# Side-chain substitutions in a nanobody directed at ribosomal protein bS20

The target was bS20, a protein of the small ribosomal subunit, from a Hydrogenedentes bacterium. Its site was a largely helical surface bearing both nonpolar and charged side chains. All structures and binding outcomes described here were computed, and none was measured.

Target sequence: MANIKSQEKRNRTNELARQRNMAVRSKMKTFVKAAEQAIVGGGDDTAVVVTKAISEIDRAAAKGVIHKNSAARKKASLQLQLSKKSAS

Starting nanobody: QVQLQESGGGLVQAGSSLRLACAATGSGFSEYIMGWYRQAPGKQRGMVAIIISDGRIDYADSVKGRFTISRDNAKNTVYLQMNSLKPEDTATYYCHALYLSAYGGSYRRSSYWGQGTQVTVSS

This is the structural model for those sequences.
Amino acid sequence: MANIKSQEKRNRTNELARQRNMAVRSKMKTFVKAAEQAIVGGGDDTAVVVTKAISEIDRAAAKGVIHKNSAARKKASLQLQLSKKSAS
Amino acid sequence: QVQLQESGGGLVQAGSSLRLACAATGSGFSEYIMGWYRQAPGKQRGMVAIIISDGRIDYADSVKGRFTISRDNAKNTVYLQMNSLKPEDTATYYCHALYLSAYGGSYRRSSYWGQGTQVTVSS
Repeated sequence: MANIKSQEKRNRTNELARQRNMAVRSKMKTFVKAAEQAIVGGGDDTAVVVTKAISEIDRAAAKGVIHKNSAARKKASLQLQLSKKSAS
Repeated sequence: QVQLQESGGGLVQAGSSLRLACAATGSGFSEYIMGWYRQAPGKQRGMVAIIISDGRIDYADSVKGRFTISRDNAKNTVYLQMNSLKPEDTATYYCHALYLSAYGGSYRRSSYWGQGTQVTVSS
């Protein structure tokens, strides 16, 4: 009996945390996609969009939404794509 | 909306230093990606330096080690310290503010440019 309100609060808190984590992951994915598209398109602000995507990857790793090794691979992938475009 | 005003340009000799400032008016300065771009006559405008809201910085290879970007969110101002200036640094320098949003999974961007300040480096 004494833990019913505690369980209800815990369930609500867990759902809010899940929604925040999904939002962090979704934002990171959106900026990574935008960075990849900017690299292909070659616009004036490609470096800015890539830098922002790297920031969001690091933020997701800092919040534990993705593993640090996954973050490192995602950042390396963007830099490689950028390097290949500039060599063309 | 954001309005940008550059200052600090001029005519200097090679090896000299200049400090550019860009004052922003409007709301939300701390959320913007701020940057400096430059354009010489007949050339495409190119990135010189950017600083994002979390303090992460990127430079063009041609200016690394000579130029330093910084921002002061209390004064709504971004700076470019330009040391060891070369004739090839001669250009109009533009301040740029970029707001990027991923709200609701939608990617949106708003871009604002200053009117530019001339930097001329003579040999």

Residues are numbered sequentially along each chain, without an antibody numbering scheme. Initially, the nanobody's CDR1 and CDR2 lay against target V48, T51, S55 and D58, while CDR3 reached F31, A34, D45, V48 and K52. Each trial modified the best design so far, termed the incumbent.

## Trial 1: R56N and L98A

Together, R56N and L98A were predicted to outperform the starting design, and both were retained. In CDR2, N56 exchanged arginine's packing on target T51 and salt bridge with target D58 for a hydrogen bond to target S55. In CDR3, A98 still touched target V48. The pose shifted, bringing binder H96 against V48, so the shorter side chains may have permitted closer seating.

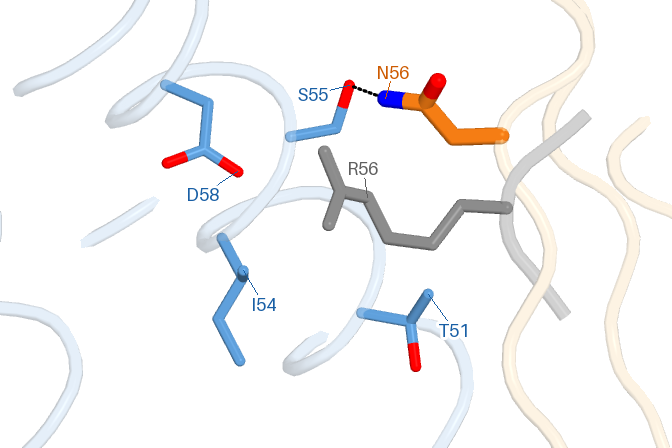
R56N beside target T51, I54, S55 and D58, with the old side chain gray, the new one orange and target residues blue. Dashes in these pictures mark polar contacts in a single prediction; the description keeps to bonds found in a majority of the models.

## Trial 2: D54P and L100F

D54P with L100F was expected to strengthen binding, and this variant became the incumbent. Proline gave up the CDR2 hydrogen bond to target S55. F100 kept leucine's contacts with target F31 and K52 and added V48 and V49. The broader ring plausibly filled this nonpolar patch better, although neither substitution was tested alone.

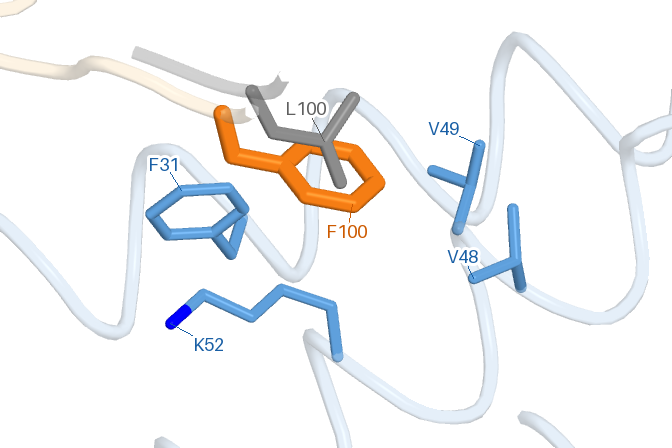
L100F among target F31, V48, V49 and K52.

## Trial 3: D58R and S106G

With D58R and S106G, the modelled binder was looser than the incumbent, which was kept. Binder D58 had hydrogen-bonded to target T51, whereas arginine only grazed T51, I54 and Q79. G106 brushed target T30, and binder S111 and W113 lost target D45. Glycine may also have made CDR3 more flexible.

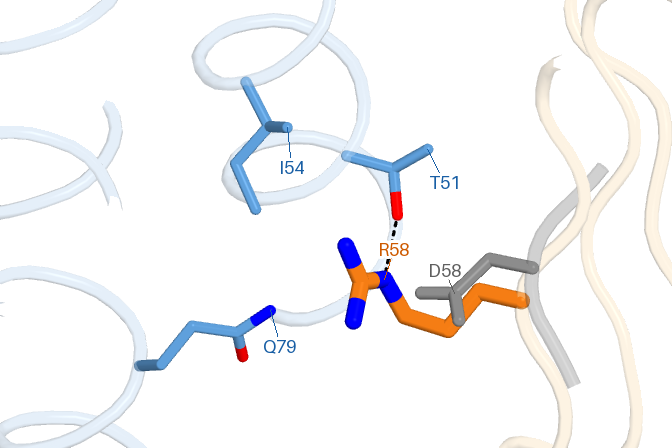
D58R near target T51, I54 and Q79.

## Trial 4: I52A and R109K

The I52A and R109K variant was a far weaker predicted binder and was discarded. Binder I52 had rested on target T51, while R109 had packed against target V49 and formed a salt bridge with D45. No reliable pose emerged, so the loss could not be traced to particular contacts.

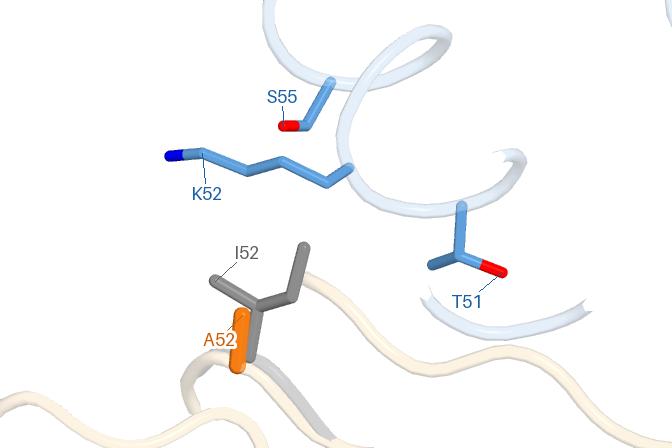
I52A laid onto the earlier pose, beside target T51, K52 and S55.

## Trial 5: H96I and R109K

Under H96I and R109K, computed affinity fell, and neither was retained. K109 preserved the salt bridge and packing of arginine. I96, however, scarcely reached target V48, on which histidine had packed, and binder A98 lost V48 too. Poorer packing there may have mattered, though a cost from lysine could not be excluded.

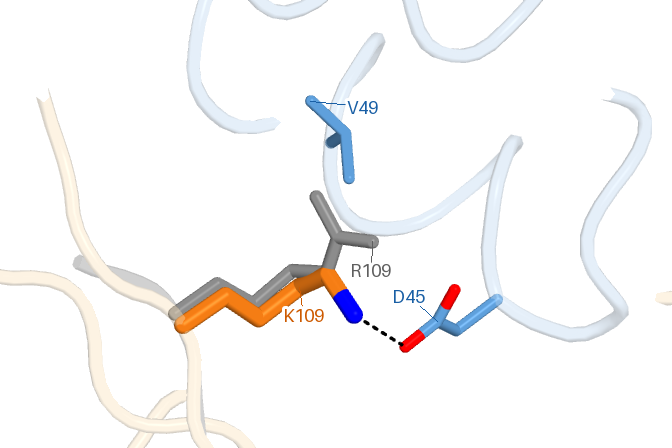
R109K beside target D45 and V49.

## Trial 6: D58R and S111A

D58R and S111A were predicted to roughly match the incumbent, which stayed in place. R58 packed on target T51 instead of hydrogen-bonding to it, and alanine removed the hydroxyl that had bonded to target D45. Binder H96 gained a hydrogen bond to D45, perhaps compensating.

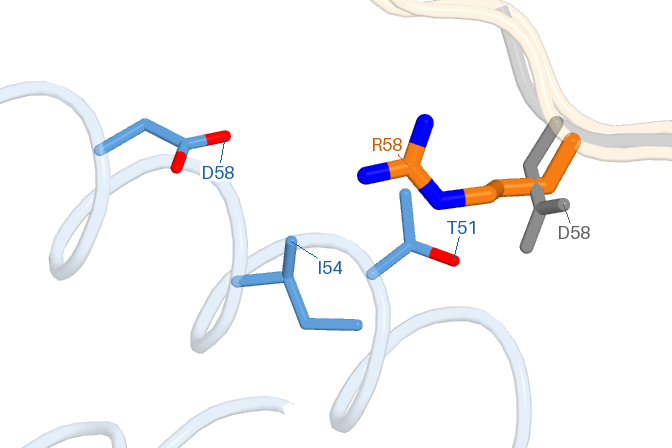
D58R near target T51, I54 and D58.

## Trial 7: F100L, Y107R and S111T

F100L, Y107R and S111T were expected to weaken binding greatly and were dropped. They removed both CDR3 rings from target F31, put a charge where tyrosine had also covered target T30 and A34, and added a methyl beside the hydroxyl that bonded to target D45. Lost aromatic packing was a plausible cause, but no dependable pose was obtained.

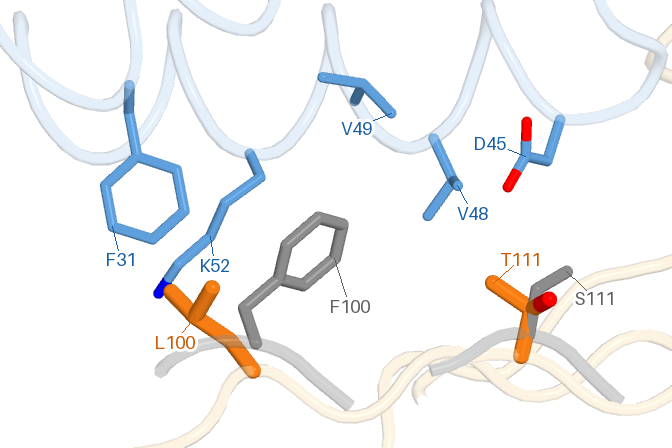
F100L and S111T laid onto the earlier pose, with target F31, D45, V48, V49 and K52.

## Trial 8: I52D, F100M and R109K

With I52D, F100M and R109K, the modelled binder was far looser, and the incumbent stood. D52 lost isoleucine's contact with target T51. Methionine reached the same residues as phenylalanine, and K109 kept the salt bridge but left target V49. The pose shifted, pulling binder H96 and A98 off target V48, which suggested that pairing charges could not offset poorer packing.

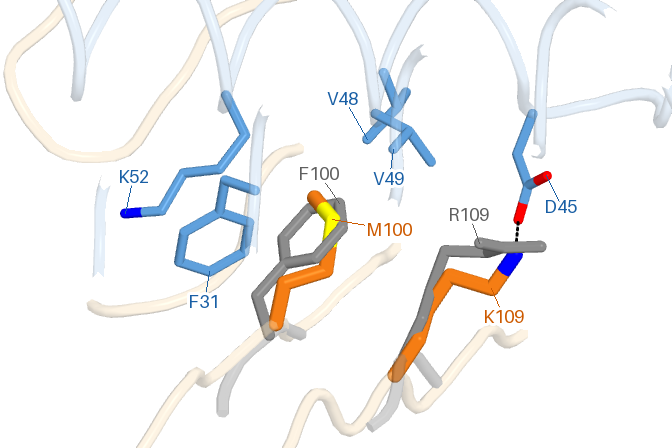
F100M and R109K with target F31, D45, V48, V49 and K52.

## Trial 9: I33L and F100L

The I33L and F100L variant was a much weaker predicted binder and was set aside. In CDR1, L33 kept target V48 and K52, but L100 fell short of V48. Hydrogen bonds to target T51 and D45 also disappeared. Either leucine may have unsettled the fit around V48.

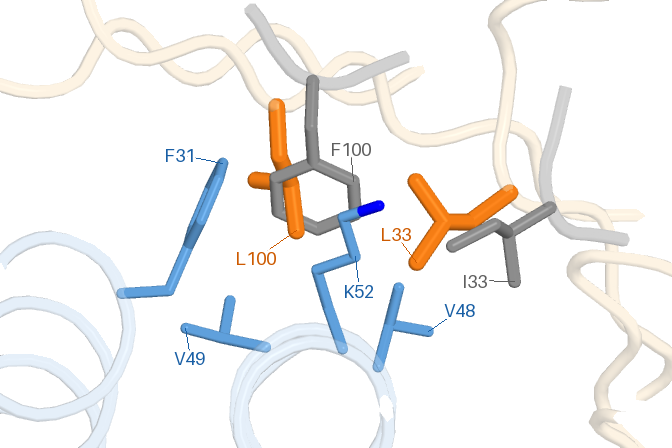
F100L and I33L against target F31, V48, V49 and K52.

## Trial 10: I33L and Y107F

Under I33L and Y107F, computed affinity dropped sharply, and both were discarded. L33 again kept its neighbors. Lacking the hydroxyl, F107 held target F31 and A34 but lost T30, and contacts with target D45 thinned. The recurrence of I33L hinted that side-chain branching mattered there, without isolating it.

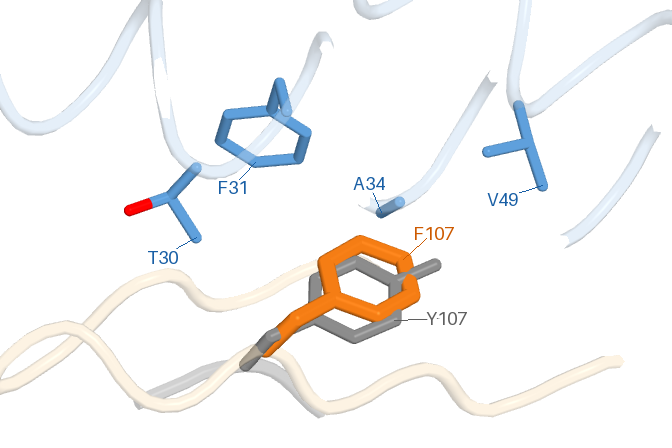
Y107F near target T30, F31, A34 and V49.

## Trial 11: I52V and F100I

I52V and F100I were predicted to underperform the incumbent by a wide margin and were not retained. V52 kept target T51 and added S55, while I100 touched everything phenylalanine had. Binder D58 lost its hydrogen bond, but the contacts explained little of so large a decline. A branched side chain may have covered the patch less snugly than a flat ring.

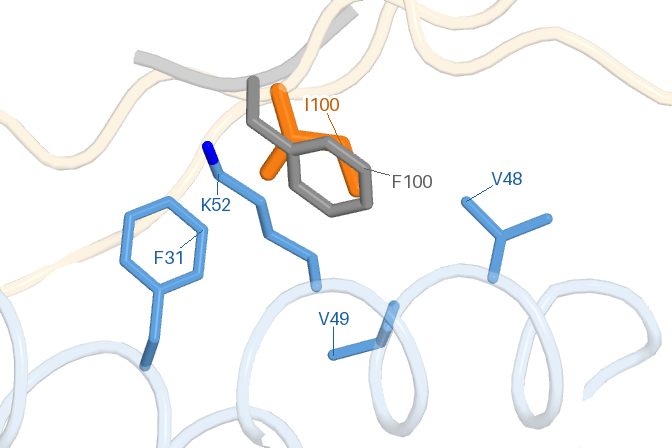
F100I among target F31, V48, V49 and K52.

## Trial 12: I52A, D58R and A102V

I52A, D58R and A102V were expected to strengthen binding, and all were carried forward. A52 largely withdrew from target T51, and R58 traded the hydrogen bond to T51 for packing on target A47. The larger V102 kept target F31 and added K27. Binder I33 now reached T51, while N56 bonded to its backbone and packed on target I54. CDR2 apparently settled differently. Because I52A and D58R had appeared in variants that brought no gain, their value probably depended on context.

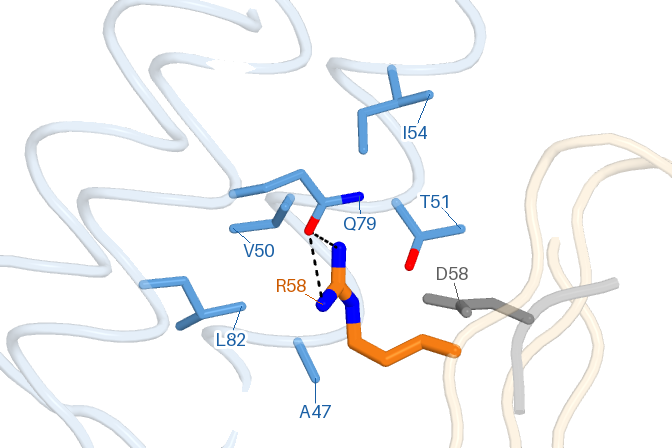
D58R with target A47, V50, T51, I54, Q79 and L82.

## Trial 13: I33G and N56Y

With I33G and N56Y, the modelled binder was much looser than the new incumbent, which was kept. Glycine abandoned the packing on target T51 and K52. Y56 lay along target I54, S55 and D58 and hydrogen-bonded to the last, but lost the bond to the T51 backbone. These outlying contacts seemingly could not replace the central ones.

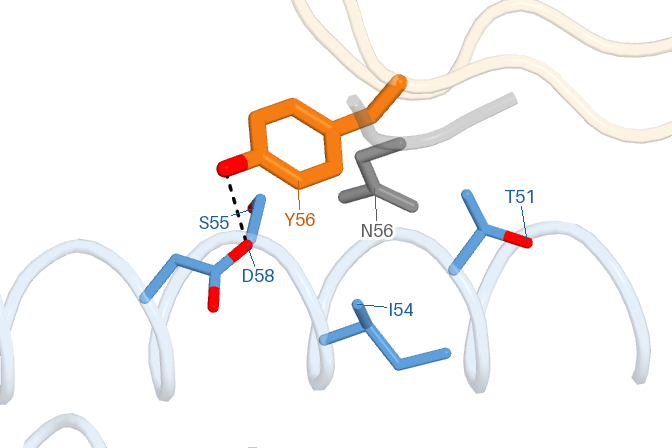
N56Y beside target T51, I54, S55 and D58.

## Trial 14: E31Y, I50V and F100Y

The E31Y, I50V and F100Y variant was a far weaker predicted binder and was discarded. It adopted a different pose. Binder position 31, previously just skimming target R59, now packed on K27 and F31. V50 left target A47 and T51 for D45, keeping V48, and Y100 moved to target A34. The added hydroxyl may have suited the former nonpolar patch poorly, though the rearrangement obscured individual effects.

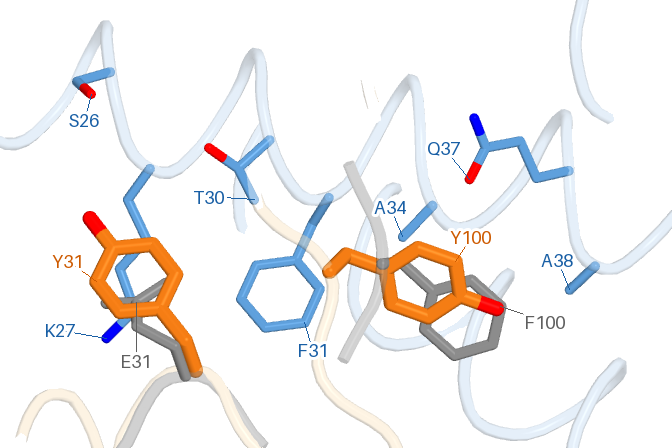
F100Y and E31Y with the old binder laid onto the new pose, near target S26, K27, T30, F31, A34, Q37 and A38.

## Trial 15: I33V and Y107I

Under I33V and Y107I, computed affinity declined, and the incumbent remained. I107 still touched target F31 and A34. The shorter V33 kept target K52 but exchanged T51 for V48, and binder N56 lost its bond to the T51 backbone. A slacker hold on T51 or the missing ring could have been responsible.

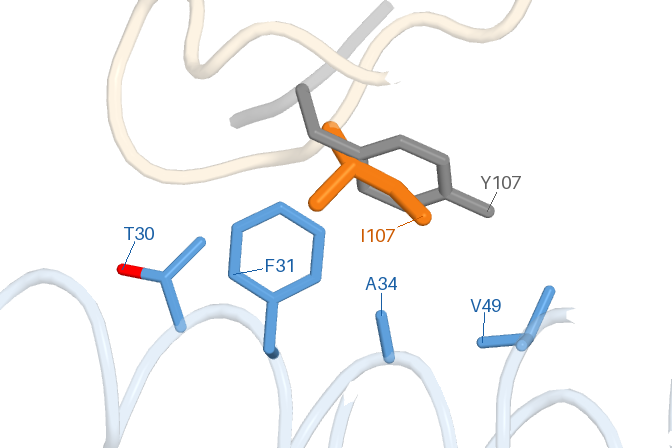
Y107I near target T30, F31, A34 and V49.

## Trial 16: N56D, F100Y and S106A

N56D, F100Y and S106A were predicted to fall far below the incumbent and were dropped. No trustworthy pose was found. In chemical terms, aspartate lacked the amide donor that probably engaged the target T51 backbone, and tyrosine again added polarity at position 100. S106 had only brushed target T30.

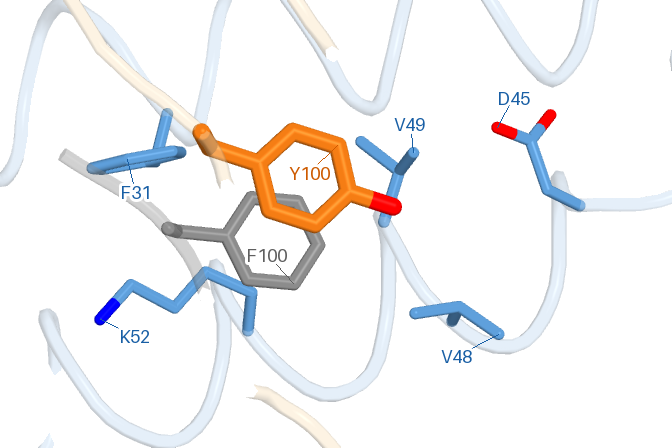
F100Y with target F31, D45, V48, V49 and K52.

## What the predictions favor

The best design came from trial 12 and carried I52A, D54P, R56N, D58R, L98A, L100F and A102V. It had a confidently modelled interface and was predicted to bind far better than the starting nanobody.

Final nanobody: QVQLQESGGGLVQAGSSLRLACAATGSGFSEYIMGWYRQAPGKQRGMVAIIASPGNIRYADSVKGRFTISRDNAKNTVYLQMNSLKPEDTATYYCHAAYFSVYGGSYRRSSYWGQGTQVTVSS

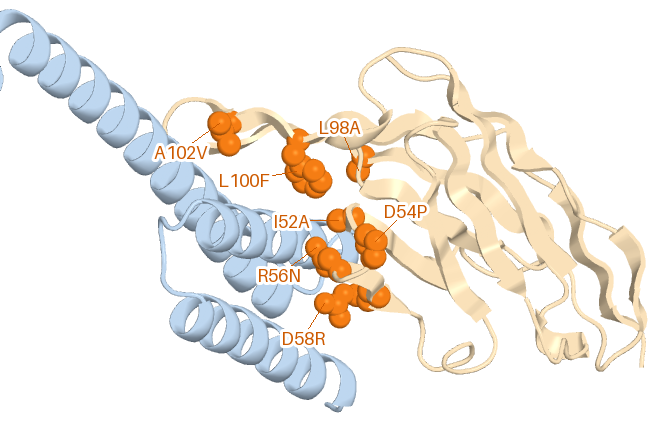
The final complex, with the target pale blue, the binder pale orange and side chains differing from the start as orange spheres.

Because substitutions were always combined, individual preferences remain inferences. In CDR3, the predictions favored phenylalanine at 100 against target F31, V48, V49 and K52, flanked by tyrosine at 107 over F31 and A34 and valine at 102 reaching K27. Arginine at 109 supplied the charge complementary to target D45. Around target T51, they favored isoleucine at binder positions 33 and 50 and a neutral amide at 56 for the backbone hydrogen bond, with alanine at 52 and arginine at 58 accepted in combination with V102.

The changes to avoid were those found only in variants with weaker predicted binding, chiefly aliphatic residues or tyrosine at 100 and replacements of I33, N56, Y107 or R109. Even conservative exchanges appeared among them, suggesting that this surface selects for side-chain shape as well as hydrophobicity and charge.